User: How does this nanobody sit on its target, bacterial 4,4'-diaponeurosporenoate glycosyltransferase?

Target: MVSVIIPAHEEEKYIGASIERLLSQSGVVFIKKDENPEYFRGIASEGKTLCELTVVVTHGSDDTEGAVSKYAAAGVNLISGNFSGVSEARNIGASVSRGDVLLFLDADTLLNDGFIKRLDDFKDERDFIGTSKLLPDINTVKARIFMFCNNIAHIISKTSMALIFCHKDVYKKVGGFDERMQAGEDLKFISVALKNKFGKFKYLGGISAITSMRRFEINGYFKTAMEWMAGYFFKPPEHYDVIR

Starting design: QVQLVESGGGLVQPGGSLRLSCAASGFDFSEKSMNWVRQPPGKGLEWVSDIGTRRGYTTYADSVEGRFTIIRDNDKKMVYLQMTSLKTEDTAVYYCARGVFLINGELLADPGAYEGQGTQVTVSS

Here is the predicted structure of the unmutated complex.
């Protein structure tokens, strides 16, 4: 089973599209928190994958919670509260998750079809942590070039943005995301896993996700690239995580 | 080592006011959201209110919205619940808690949530 965890704060405009793309995944059956996974043991013989989708909403000024609650009948689990940041939201989502494979997905990132099935294919590999190829949500030449360079940087630096997946055993060995950090928590999570040999880096180049270019449009591609270059060679680019 | 000590409860007439206090120690208070939950006579726990950390957002159960105000003081490590326009339905033991959240509308406490002895509020004519 794959457990998808989406931290959401001030994502009223974006979360619906991300949820709908997940619910449209071919050959995937979504299960509610109160449903027993053992009841679904027969779906694997039908070539289907069991998925648990949990959106963890941190209270804010918009109606993100209302936007998510529309999908309760489709099997989307909603957690709400006053969390300290993205790390706590991810850790809360993981604490209620029952899947062998965890996917931490940003609220404005759209999975291409087959993504969940591909992750479930790795469930018996108990030592993976990684990310996938990213595509921009805007089809300009500038955005395509930027994301192409970013994907190469992720492979070389063994880092991620927009999504992180791992086996539950890797998550447990790391001890989750550092809730005291305002920025760079995803880099630290992966770094702890790799440095301590809790997991091996996995990059999915044959499947992709579409992510919002909104934070790059706010800060400009050049400024964002320079901050990321500094983070890859000197220290993490803290400014990006704070904006999000 | 985590301690949450509630105080300020008592007997009050309908329409009256009370201010509950919670003294917190043994954890990084400024990094945790704080909650009030209550247990009415013969009933289970129900969530009342929460207050965030850096964002400072407050939320309230529908039954208390507009009547109760949650406040935190990070310097003193205190959480307060200012209650006004009290009703007989507000009669309960009130608990201060950390690590409380709702899943699909149901109250779920983080395993690290520590509840004190509570403080009794009785609203009676």

Reply: The structures and binding effects described here, however plausible, are predictions rather than measurements. Numbering runs sequentially along each chain, not by an antibody scheme.

Binder Leu102 and Asn104 pair backbone to backbone with a target strand at Ser80 and Leu78. Binder Phe101 rests against target Ile79, Phe83 and Ile92, while binder Ser33, Asp50 and Tyr57 hydrogen-bond to target loop residue Asn82. This design is our first reference.

User: Is the mutant with Ser33→Tyr, Leu102→Tyr and Asn104→Tyr better, worse or the same as the reference?

Reply: Far worse, by prediction. Binder Ser33 and Asn104 normally hydrogen-bond to target Asn82 and Asn77, and Leu102 pairs with the strand. Bulky rings may not fit here, but the mutant has no reliable pose, and no single edit can be blamed.

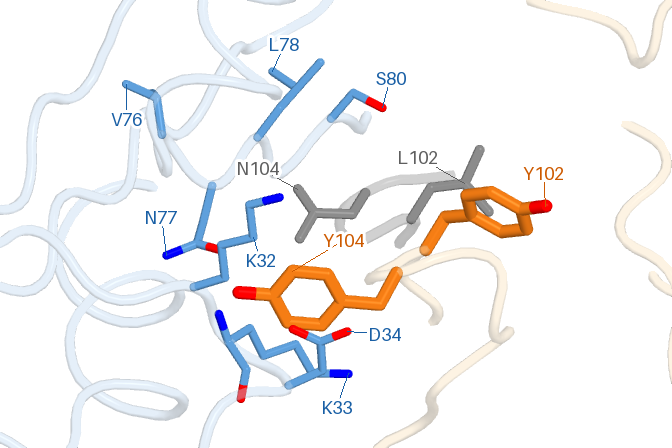
Asn104→Tyr and Leu102→Tyr are overlaid on the reference pose, with old side chains gray, new ones orange and target residues, including Asn77, Leu78 and Ser80, blue. These views use one predicted model apiece and draw its polar contacts as dashes; the text follows the consensus of the predictions, so the two can differ.

User: Would Ile103→Leu be a gain or a loss for binding?

Reply: A predicted gain, making this mutant the reference. Both side chains lie against target Lys33 and Ile79, so the contacts don't explain the difference. Leucine branches farther from the backbone and may settle more comfortably.

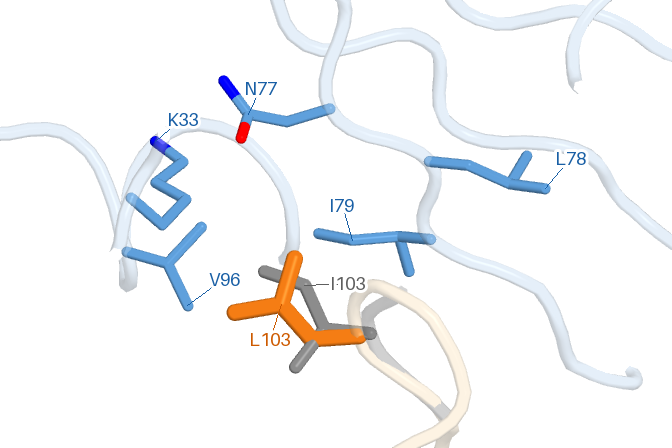
Ile103→Leu is shown beside target Lys33, Ile79 and Val96.

User: Does the Asn104→Val mutant bind less or more avidly than the reference?

Reply: Far less avidly, the predictions say. The asparagine hydrogen-bonds to target Asn77 and the backbone of Leu78. Valine's side chain cannot form such bonds, a likely cause, though the mutant cannot be placed with confidence.

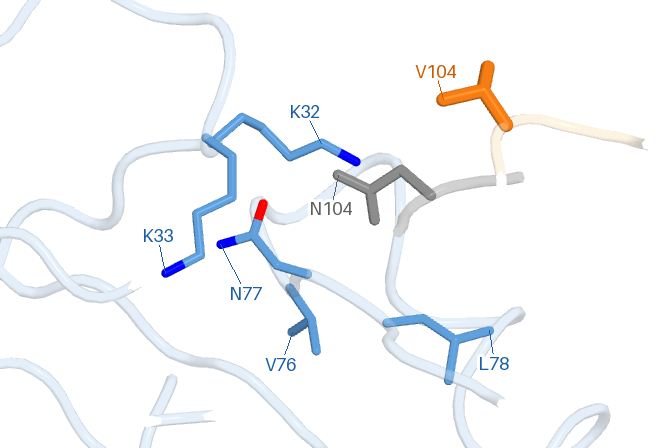
Asn104→Val is overlaid on the reference pose near target Asn77 and Leu78.

User: Are Asp50→His, Tyr57→Thr and Leu102→Asn together better, worse or the same?

Reply: Far worse, as modelled. In the reference, binder Asp50 and Tyr57 hold target Asn82, and Leu102 pairs with target Ser80. Replacing the small acid with a ring could disturb the Asn82 site, but no dependable pose emerges to test that.

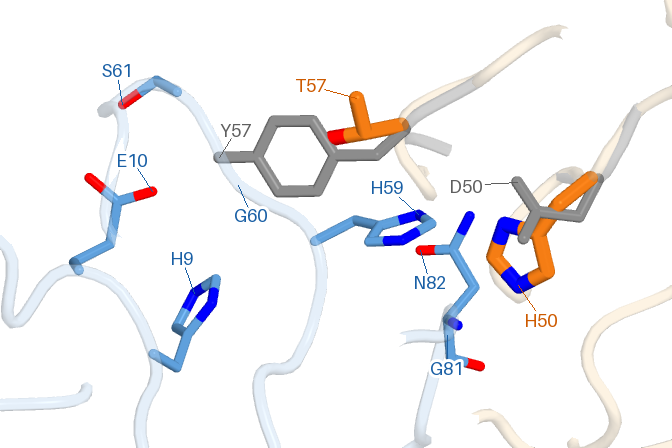
Tyr57→Thr and Asp50→His are overlaid on the reference pose near target His59, Gly60 and Asn82.

User: Would Glu31→Ser, Tyr57→Leu and Thr59→His be a gain or a loss?

Reply: Neither one: predicted binding is about the same, so the reference stays. Binder position 31 grazes target Ser84 either way. Leu57 loses contact with target Gly60 but keeps the backbone bond to Asn82. The binder's new histidine touches target His59 without threonine's hydrogen bond, while binder Leu103 reaches target Val96, perhaps compensating.

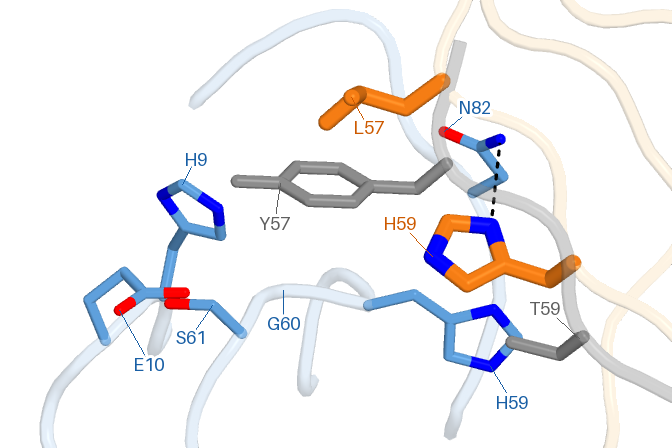
Tyr57→Leu and Thr59→His appear with target His59, Gly60 and Asn82.

User: Does Arg54→Tyr make the nanobody bind less or more avidly?

Reply: Less avidly, by prediction. The reference's arginine leans on target loop residue Gln182, whereas tyrosine finds no lasting contact. A long, flexible side chain may reach this loop more easily than a rigid ring.

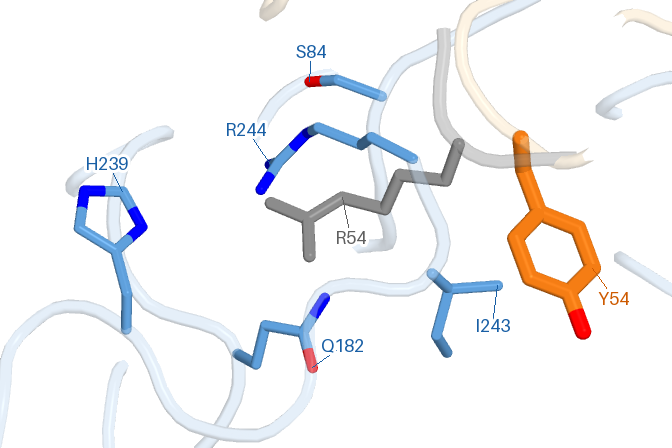
Arg54→Tyr is shown with target Ser84 and Gln182.

User: Is the mutant with Ile51→Met, Leu102→Phe and Asn104→Thr better, worse or the same?

Reply: Worse, as computed. Binder position 51 still only brushes target Asn82, and Phe102 preserves the backbone bond to target Ser80. Thr104 keeps its backbone pairing with target Leu78 but loses asparagine's other bonds to Asn77 and Leu78. Binder Thr59 also loses its bond to target His59. These polar losses plausibly account for the decline.

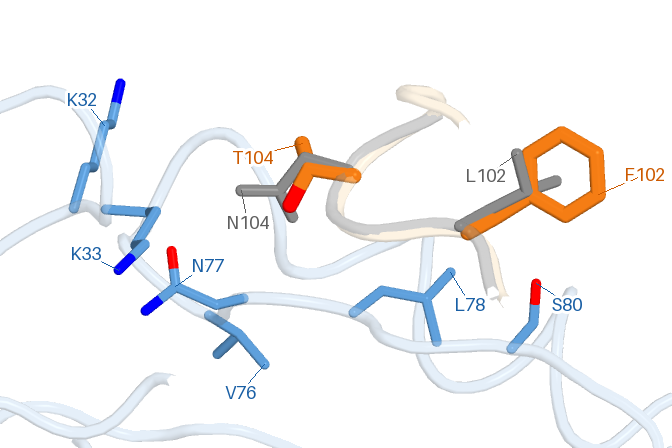
Asn104→Thr and Leu102→Phe appear along target Asn77, Leu78 and Ser80.

User: Would Thr53→Ala, Tyr57→Thr and Asp110→Thr be a gain or a loss?

Reply: A large predicted gain, and all three join Leu103 in the reference. Thr57 keeps tyrosine's contacts with target Gly60 and Asn82 and adds His59. Ala53 gives up a faint touch on target Ser84, while Thr110 gains one on target Ile92.

Binder Trp47 now meets target His59, and binder Arg55 lies against target His9 and hydrogen-bonds to it. Smaller side chains may let this face sit closer, though no edit can be credited alone.

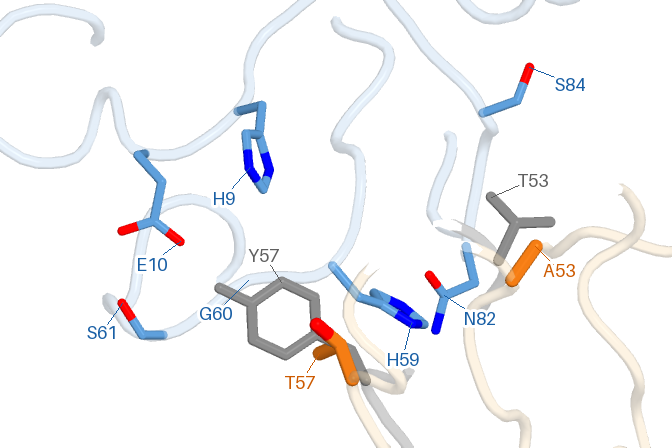
Tyr57→Thr and Thr53→Ala are shown with target His9, His59, Gly60, Asn82 and Ser84.

User: On this new reference, does Arg54→Tyr bind less or more avidly?

Reply: Again less avidly, by prediction. Tyrosine only skims target Ser84 and Gln182, where arginine rested against the latter. Binder Arg55 loses target His9 and binder Thr57 loses target Gly60, suggesting that the disturbance spreads along the loop.

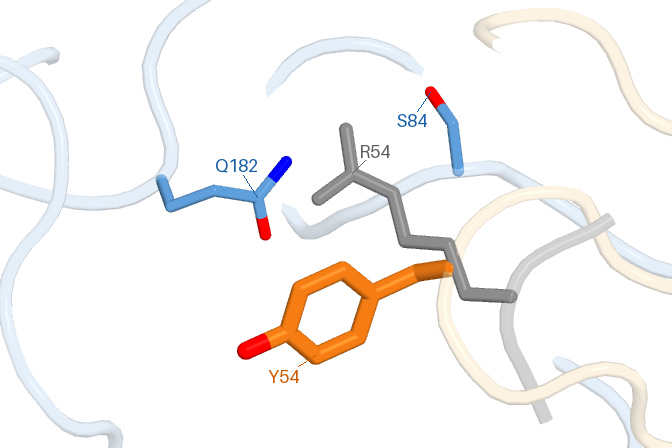
Arg54→Tyr appears beside target Ser84 and Gln182.

User: Are Arg54→Gln, Thr59→Val and Leu102→Trp better, worse or the same?

Reply: Far worse, as modelled. Gln54 loses target Gln182, and Val59, lacking threonine's hydroxyl, loses target His59. Trp102 retains the backbone pairing. Binder Trp47's contact and Asp50's bond with target His59 also go, as does Arg55's bond to target His9. A salt bridge gained between binder Lys32 and target Glu179 apparently cannot compensate.

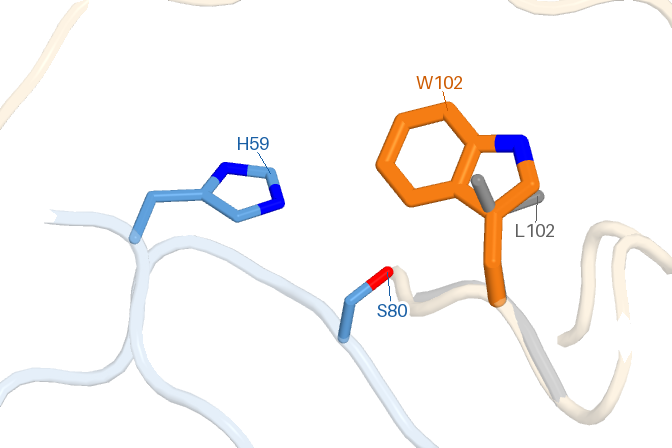
Leu102→Trp is shown with target His59 and Ser80.

User: Would Ile51→Ser, Arg55→Asn and Phe101→Met be a gain or a loss?

Reply: A large predicted loss. Position 51 stays marginal, but the shorter Asn55 no longer holds target His9. Met101 covers target Ile79, Phe83 and Ile92 while missing Val96, which phenylalanine reaches. Binder Thr57 and Leu103 lose target Gly60 and Ile79 respectively, and Asn104 loses its bond to target Asn77, so the loosening seems widespread.

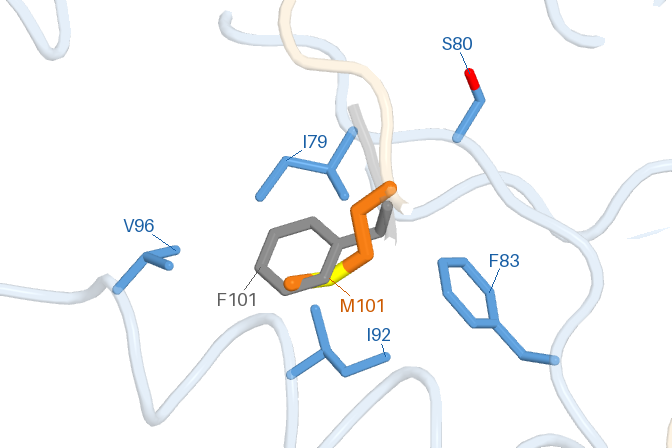
Phe101→Met appears among target Ile79, Phe83, Ile92 and Val96.

User: With Arg54→Tyr, Leu103→Ile and Ala113→Asn, is binding less or more avid?

Reply: Far less avid, the predictions say. Tyr54 trades target Gln182 for Ser84, Ile103 loses target Val96, and position 113 makes no stable contact either way. Binder Arg55 and Thr57 again let go of target His9 and Gly60, as with Arg54→Tyr alone.

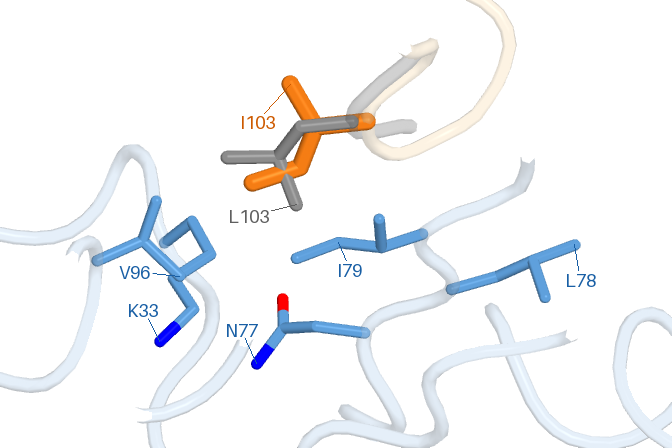
Leu103→Ile is shown near target Lys33, Ile79 and Val96.

User: Is Leu103→Ile alone better, worse or the same?

Reply: Worse, as computed, matching the earlier preference for leucine. Both residues touch target Lys33, Ile79 and Val96, but binder Trp47 and Thr57 lose their packing against target His59 and Gly60 respectively. Isoleucine's shape may shift how the nanobody sits.

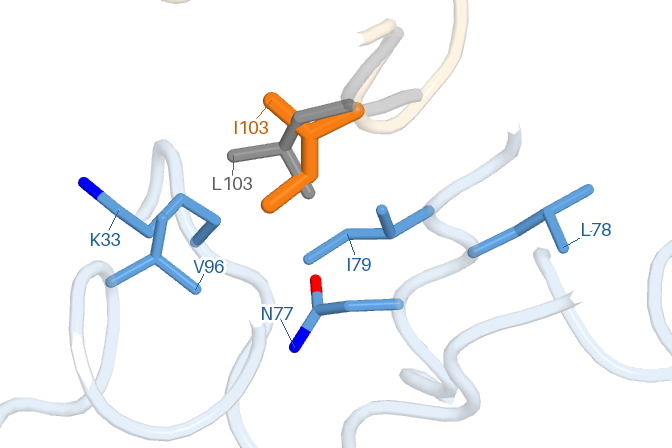
Leu103→Ile appears with target Lys33, Ile79 and Val96.

User: Would Phe101→Glu, Asn104→His and Thr110→Ile be a gain or a loss?

Reply: A large predicted loss. Glu101 keeps only target Ile92 from phenylalanine's hydrophobic patch, where a charge is probably unwelcome. His104 touches target Ala72, Asn77 and Leu78, but of asparagine's hydrogen bonds only the backbone pairing survives. Ile110 loses a faint touch on target Ile92. Binder Leu108 gains target Lys33, while Arg55 and Leu103 stop packing against target His9 and Ile79.

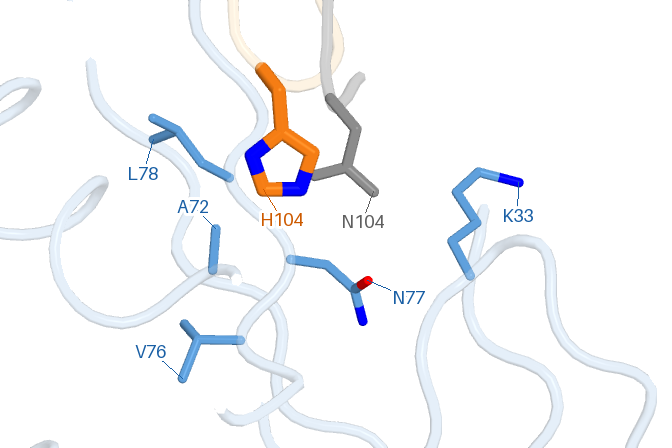
Asn104→His is shown with target Ala72, Asn77 and Leu78.

User: Which design ranks best overall?

Reply: The one carrying Thr53→Ala, Tyr57→Thr, Ile103→Leu and Asp110→Thr. It is predicted to bind far better than the start, with moderate confidence in its interface.

Final design: QVQLVESGGGLVQPGGSLRLSCAASGFDFSEKSMNWVRQPPGKGLEWVSDIGARRGTTTYADSVEGRFTIIRDNDKKMVYLQMTSLKTEDTAVYYCARGVFLLNGELLATPGAYEGQGTQVTVSS

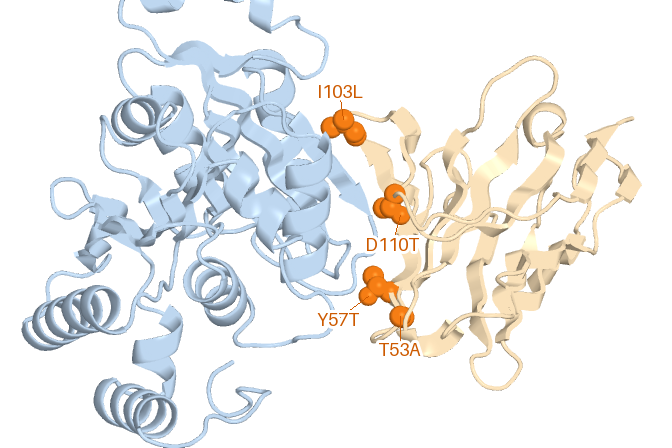
The final complex has the target in pale blue and the binder in pale orange, with side chains that differ from the start as orange spheres.

User: What does this target want from a binder?

Reply: Along the target strand and neighbouring helix, the predictions favor hydrophobic Phe101 and Leu103, backbone pairing from Leu102, and Asn104 for its hydrogen-bonding amide. At the target loops, they favor small polar binder residues, Ser33, Asp50, Thr57 and Thr59, around target Asn82 and His59, with binder Trp47 alongside. The long binder Arg54 and Arg55 reach target Gln182 and His9.

Single edits argue against tyrosine at binder position 54, isoleucine at 103 and valine at 104. Combined edits suggest, less certainly, avoiding charge at 101, a shorter side chain at 55, a nonpolar one at 59, and rings at 33, 50 or 104.